Mutating a minibinder against a DUF5655 protein

The target is a DUF5655 domain-containing protein from Actinomycetes, possibly a single domain of it: MANAHWEEFTDGLDEDDLAKIWAFRSFCRKLPDVEERIHSADVTYARKRSFTSAYIKSHYLEIGIELQRAVTNPKPRTSFSTSKKVTMHRYSLRQLEDFDDSIQDLIIEAAETVGPGTR

The starting design is a 65-residue minibinder: MKRYNFILRLAGDFQMTLAGFIEMLRQELLEDREEGETPLTDAQIEAIIAYYRAEYKKAYGEDLQ

The predicted pose of the binder on its target:
Amino acid sequence: MANAHWEEFTDGLDEDDLAKIWAFRSFCRKLPDVEERIHSADVTYARKRSFTSAYIKSHYLEIGIELQRAVTNPKPRTSFSTSKKVTMHRYSLRQLEDFDDSIQDLIIEAAETVGPGTR
Amino acid sequence: MKRYNFILRLAGDFQMTLAGFIEMLRQELLEDREEGETPLTDAQIEAIIAYYRAEYKKAYGEDLQ
Repeated sequence: MANAHWEEFTDGLDEDDLAKIWAFRSFCRKLPDVEERIHSADVTYARKRSFTSAYIKSHYLEIGIELQRAVTNPKPRTSFSTSKKVTMHRYSLRQLEDFDDSIQDLIIEAAETVGPGTR
Repeated sequence: MKRYNFILRLAGDFQMTLAGFIEMLRQELLEDREEGETPLTDAQIEAIIAYYRAEYKKAYGEDLQ
């Protein structure tokens, strides 16, 4: 069954962009204890705290991954502190194959370390 | 200017500090030029950041920290 926000979010996406965001969604939905938040412009996943999101920009899948460390490999397009303990890492994926095990492992780490919250 | 409204929601969802919000918005502004378009000046960038900070306060009832 289609989520009404999912239909709005995917409206107008070409098939390559849809495949990229669908791969992100399909992976994240399998994580334990996650809440999916689909909006007209992004998809975000949270446990007690949000830990990853994605949106489509100029045919890139833009993924944000929050971690309690600064990651250099795989190298993010940019990173910056979002809170006292947490750094946001942005990855820009042009091709579906760029959503690989290394990116997926970072999302798992984010769900386990940032997702439970700090309290 | 509604193009960056999604950043307001991400700022709330990720509990961004003011510094984090500014950095994300600045990155989007610098990367969002159209072909042949004159780059935004520093003053224009700062004005847009101030606008979205005020929009955050209107949406969430509190200022970014």

The site lies mostly on the target's β-strands. It mixes aromatic residues such as Tyr55 and Phe80, basic ones such as Arg37, Lys57, Arg77 and Arg90, and acidic ones such as Asp42 and Glu62. All structures and binding effects here are computed, not measured, and may be mistaken. The starting design, which has no reliably predicted position on the target, is the first running best, and each variant is made from and compared with the running best of the moment.

The first variant puts arginine in place of Phe14 and tyrosine in place of Asp32, in the binder's first and second helices respectively. It is a poorer predicted binder and is set aside. Neither design docks convincingly, so contacts cannot explain the difference.

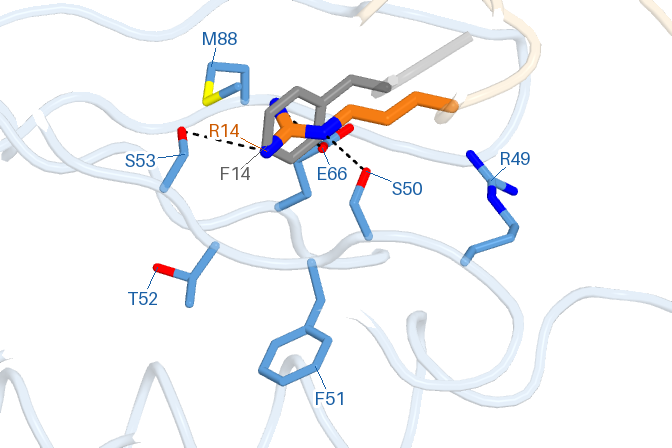
Arginine (orange) in place of Phe14 (gray), with target residues including Phe51, Glu66 and Met88 (blue). Each close-up shows one of several predicted models, with close polar atoms joined by dashes; only those that persist from model to model count as bonds in the text.

With glutamate in place of Asp13 in the first helix and phenylalanine in place of Met24 in the second, predicted affinity rises. The binder now takes a defined position. Its Glu13 forms a salt bridge with target Arg37 and a hydrogen bond with Ser50, while its Phe24 lies against target Phe80 and Arg90. A longer acid may reach further, and a flat ring suits aromatic and guanidinium neighbours, but the credit cannot be divided. Both mutations are kept.

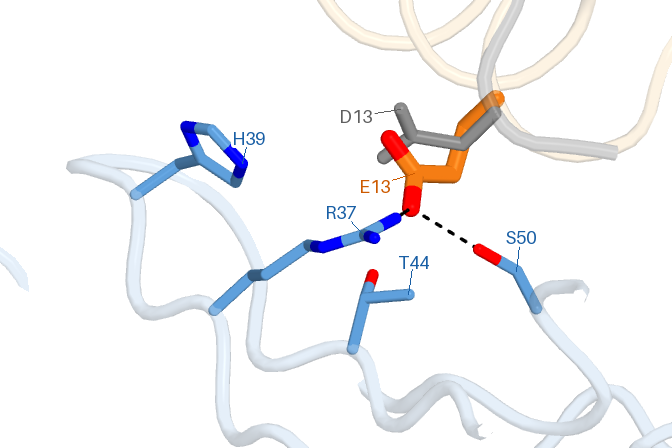
Glutamate in place of Asp13, beside target Arg37, His39, Thr44 and Ser50.

A variant with tyrosine in place of Phe6 and lysine in place of Glu28 comes out behind in the prediction. Phe6, in the first helix, had rested on target Ala41 and Tyr55; Glu28, in the second, had paired with target Lys57 and Arg77. No reliable placement remains, perhaps because lysine faces positive charges, though the added hydroxyl may also interfere.

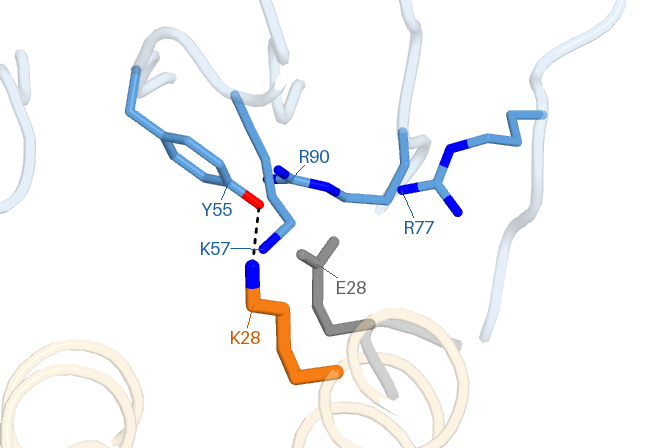
Lysine in place of Glu28, near target Tyr55, Lys57, Arg77 and Arg90.

Alanine in place of Arg33 and aspartate in place of Glu35, both in the second helix, give a far better predicted binder. Arg33 only grazed target Ser58, and alanine has no lasting partner. Glu35 had none either, whereas the shorter Asp35 hydrogen-bonds to target Tyr60 and pairs with Arg77. Binder Glu31 also gains a salt bridge to target Lys57. A better-placed acid and one less positive charge plausibly suit this basic patch. Both mutations carry forward.

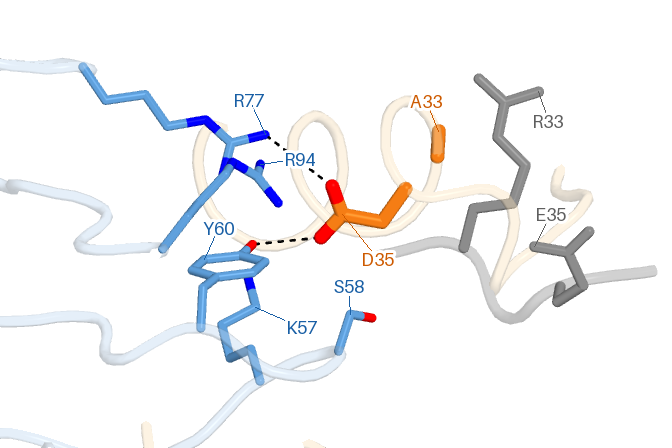
Aspartate in place of Glu35 and alanine in place of Arg33, with the old binder overlaid on the new pose near target Ser58, Tyr60 and Arg77.

With lysine in place of Glu13 and tyrosine in place of Phe14, predicted affinity falls sharply. The binder's position becomes uncertain. Lysine would repel target Arg37, which the glutamate attracted, and tyrosine would bring a hydroxyl into the space Phe14 fills among target Phe51, Glu66 and Met88. Either could be responsible.

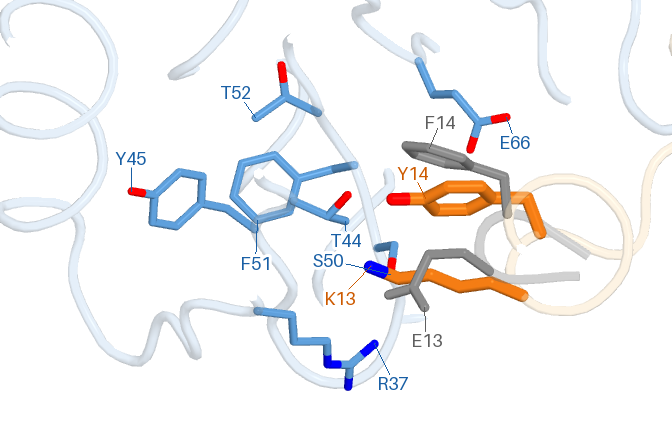
Lysine in place of Glu13 and tyrosine in place of Phe14, overlaid on the earlier pose near target Arg37, Phe51 and Glu66.

Leucine in place of Arg9, with lysine in place of Glu28, yields a far poorer predicted binder. Arg9, in the first helix, had lain against target His39 and paired with Asp42, while binder Glu28 paired with target Lys57. Losing complementary charges on both helices probably explains why the variant no longer docks reliably.

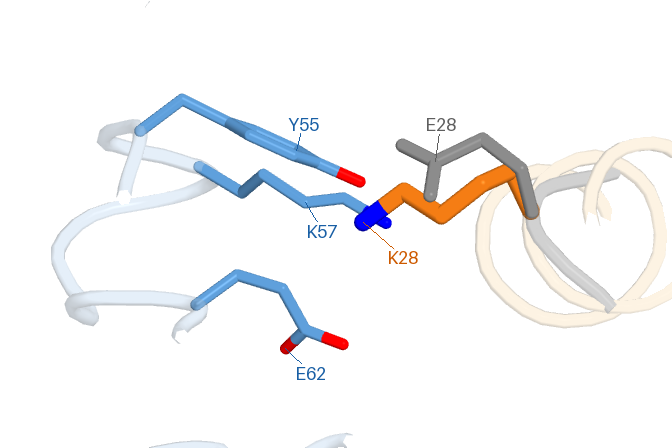
Lysine in place of Glu28, overlaid on the earlier pose near target Tyr55, Lys57 and Glu62.

Glutamine in place of Glu13 and leucine in place of Phe24 leave the design far behind in the prediction. Leucine still touches target Phe80 and Arg90. Glutamine makes a backbone hydrogen bond with target Ser50 but, being neutral, cannot form the Arg37 salt bridge. Further away, binder Asp35 loses target Tyr60 and Arg77, suggesting that conservative mutations can unsettle distant contacts.

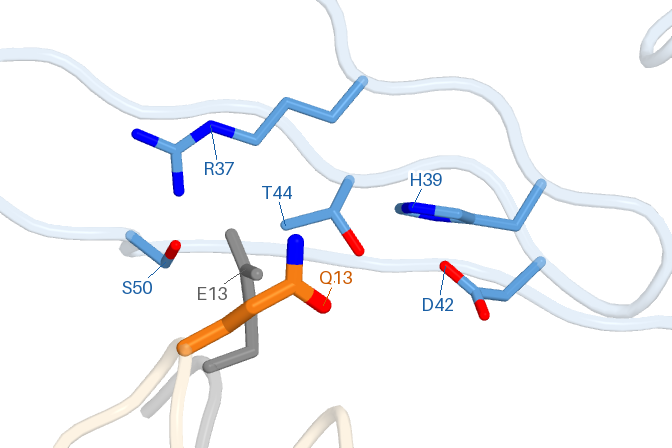
Glutamine in place of Glu13, near target Arg37, Thr44 and Ser50.

Proline in place of Lys2, in the opening loop, and glutamate in place of Leu30, in the second helix, make a better predicted binder. Neither position holds the target before or after, so the effect seems indirect, perhaps through conformation or a more negative net charge. Binder Met16 gains contact with target Phe80, and binder Gln27 gains hydrogen bonds to target Ser79 and Arg90, although binder Thr17 loses its bond to target Thr82. This becomes the running best.

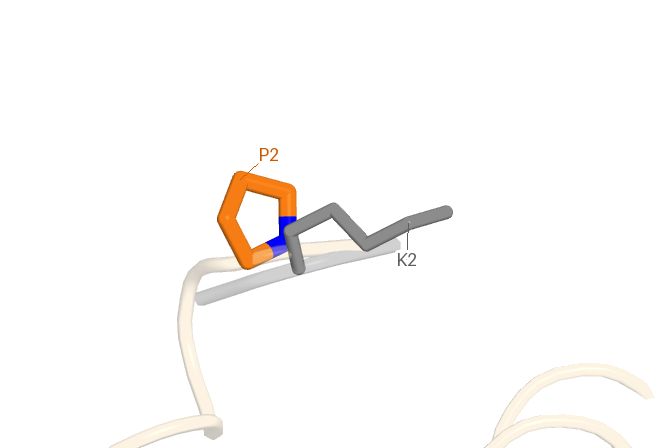
Proline in place of Lys2, with no target residue near enough to draw.

Histidine in place of Glu23 and proline in place of Glu31 make predicted affinity fall steeply. Glu23 had leaned on target Phe80, and binder Glu31 had bridged to target Lys57, Arg77 and Arg90. Proline removes that charge and tends to break helices, which may be why no dependable placement survives; the histidine's share is unknown.

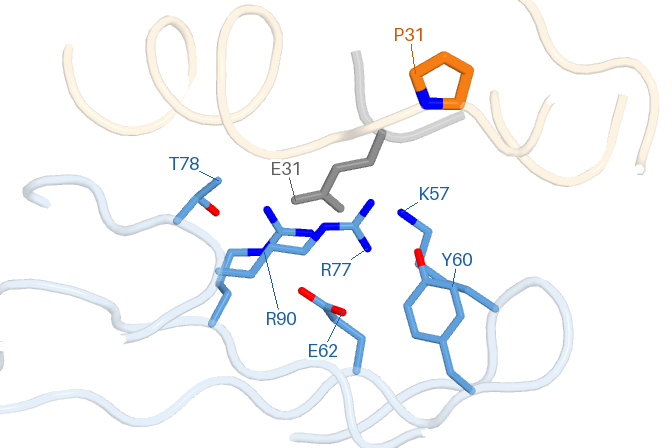
Proline in place of Glu31, overlaid on the earlier pose near target Lys57, Arg77 and Arg90.

The variant with glutamine in place of Glu13 and glycine in place of Glu31 is a much poorer predicted binder. Glutamine hydrogen-bonds to target Thr44 instead of engaging Arg37 and Ser50, and glycine merely brushes target Arg77. Both positions lose their salt bridges, and glycine may also loosen the helix.

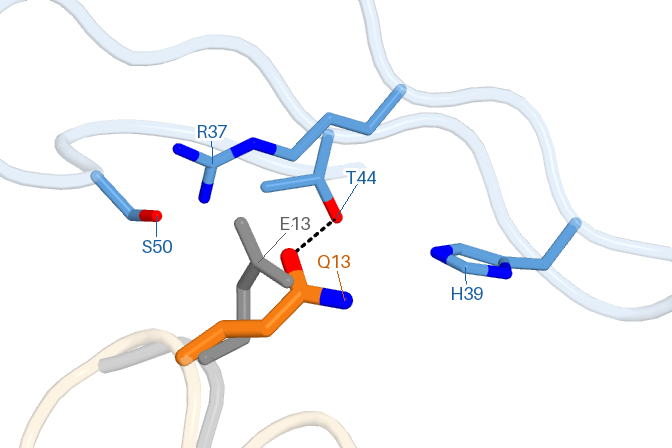
Glutamine in place of Glu13, beside target Arg37, His39, Thr44 and Ser50.

With aspartate in place of Glu13 and lysine in place of Glu31, predicted affinity falls. The shorter acid still pairs with target Arg37 but sits close to the like charge of Asp42. Lysine finds target Glu62, apparently a poor exchange for the bridges to Lys57, Arg77 and Arg90.

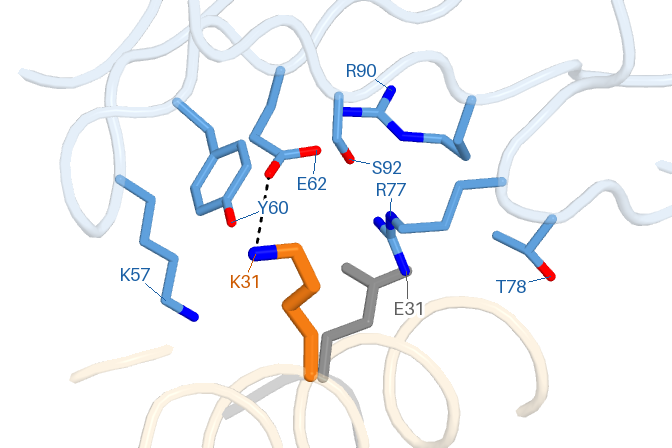
Lysine in place of Glu31, among target Lys57, Glu62, Arg77 and Arg90.

Tyrosine in place of Met16, in the loop between the helices, and tryptophan in place of Asp35 put the design far behind in the prediction. Tyrosine gains a hydrogen bond to target Glu66 but leaves Phe80. Tryptophan rests on target Lys57 and Ser58, giving up the aspartate's bonds to Tyr60, Arg77 and Arg94. The added bulk seems not to repay these losses.

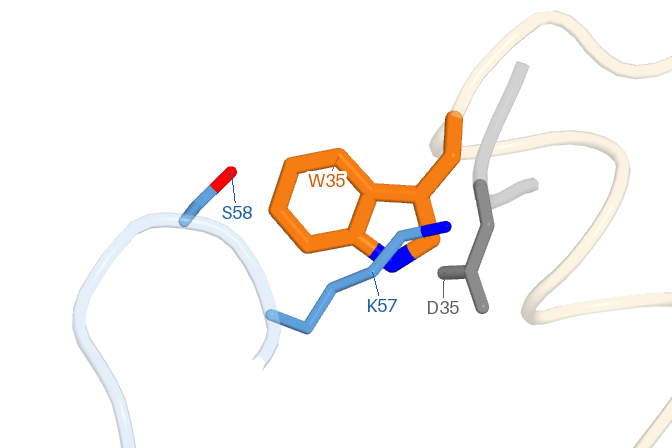
Tryptophan in place of Asp35, with the old binder overlaid on the new pose near target Lys57 and Ser58.

Glutamine in place of Phe14 and phenylalanine in place of Glu28 produce a far poorer predicted binder. Glutamine hydrogen-bonds to target Glu66 but gives up the ring's broad contact with Thr44, Ser50 through Ser53, and Met88. Binder Phe28 touches target Tyr55 and Lys57 without the former salt bridges. Each position appears to receive chemistry better suited to the other.

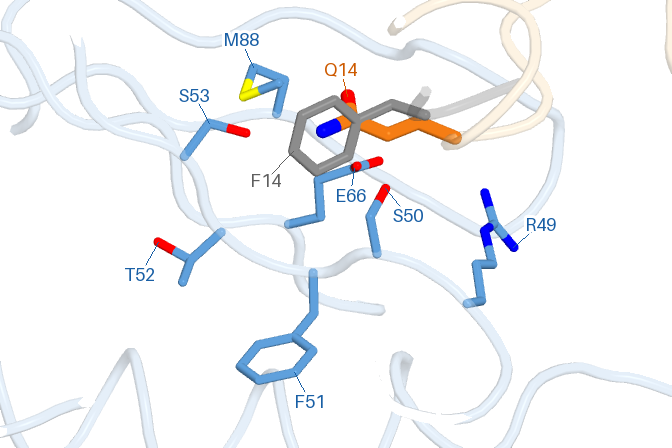
Glutamine in place of Phe14, near target Phe51, Thr52, Glu66 and Met88.

When glutamine in place of Leu10 accompanies phenylalanine in place of Glu28, predicted affinity falls sharply. Leu10, in the first helix, had covered target Asp42 and Tyr55; glutamine instead hydrogen-bonds to Asp42, Thr44 and Ser53. Such bonds must repay the cost of shedding water and may gain little, while binder position 28 again loses its salt bridges.

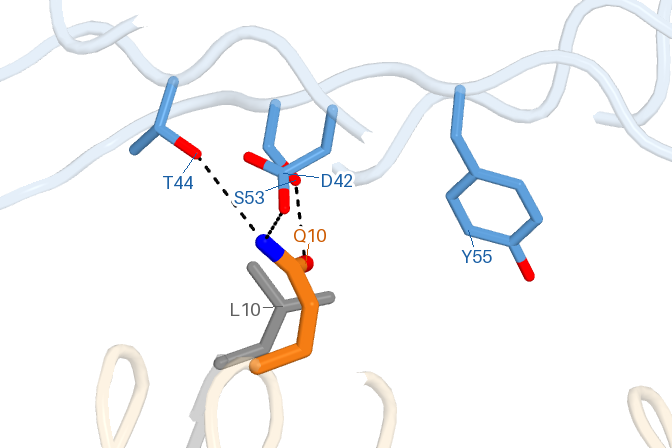
Glutamine in place of Leu10, beside target Asp42, Thr44, Ser53 and Tyr55.

Tyrosine in place of Phe24, with phenylalanine in place of Glu28, comes out behind in the prediction. Tyrosine keeps the contacts with target Phe80 and Arg90 and adds a hydrogen bond to Tyr55. That apparently does not offset losing binder Glu28's salt bridges and the link from binder Asp35 to target Arg94.

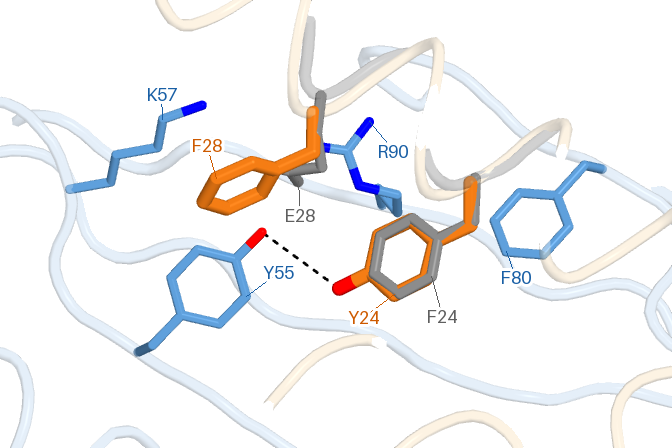
Tyrosine in place of Phe24 and phenylalanine in place of Glu28, near target Tyr55, Lys57, Phe80 and Arg90.

Serine in place of Glu13 and phenylalanine in place of Glu28 give a poorer predicted binder. Serine preserves hydrogen bonding to target Ser50, and phenylalanine lies against target Tyr55. The likely cost is the lost pairing with target Arg37, Lys57 and Arg90, along with the hydrogen bonds of binder Gln27.

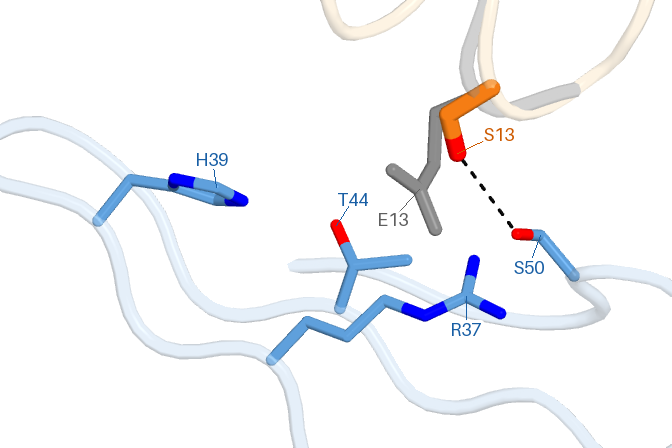
Serine in place of Glu13, near target Arg37, Thr44 and Ser50.

With tryptophan in place of Glu13 and methionine in place of Glu23, predicted affinity falls a long way. The variant has no trustworthy placement. A bulky neutral ring cannot form the bridge to target Arg37 and may crowd Thr44 and Ser50, though the change beside target Phe80 could contribute.

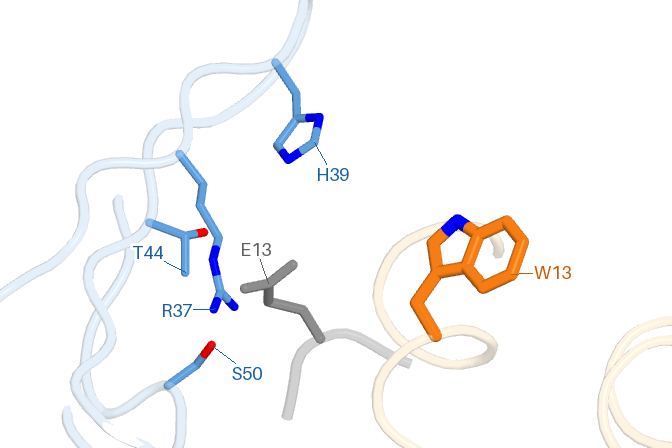
Tryptophan in place of Glu13, overlaid on the earlier pose near target Arg37, Thr44 and Ser50.

The best design overall carries Pro2, Glu13, Phe24, Glu30, Ala33 and Asp35, and is a far better predicted binder than the start, with a confidently modelled interface: MPRYNFILRLAGEFQMTLAGFIEFLRQELEEDAEDGETPLTDAQIEAIIAYYRAEYKKAYGEDLQ

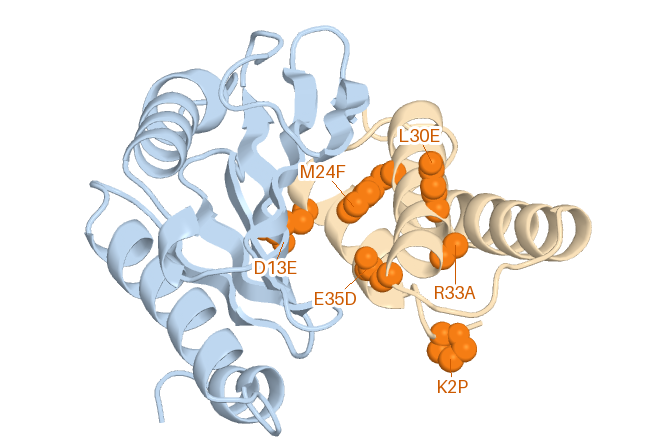
The final complex, with the target pale blue, the binder pale orange and the side chains that differ from the start as orange spheres.

The predictions favor a binder that combines nonpolar contact with well-placed charges. On its first helix, they favor glutamate at 13 for target Arg37 and Ser50, phenylalanine at 14 for the surface around target Phe51 and Met88, arginine at 9 for target Asp42, and nonpolar side chains at 6 and 10 beside target Tyr55. Binder Met16 and an aromatic ring at 24 cover target Phe80, while binder Gln27 hydrogen-bonds to target Thr78, Ser79 and Arg90. Along the second helix, acids at 28, 31, 32, 34 and 35 meet the target's basic patch of Lys57, Arg77, Arg90 and Arg94.

Because the mutations come in pairs, individual effects remain inferences. Even so, the predictions argue against neutralizing or reversing the acids at 13, 28, 31 and 35, putting proline or glycine at 31, or trading the nonpolar contacts at 10 and 14 for hydrogen bonds.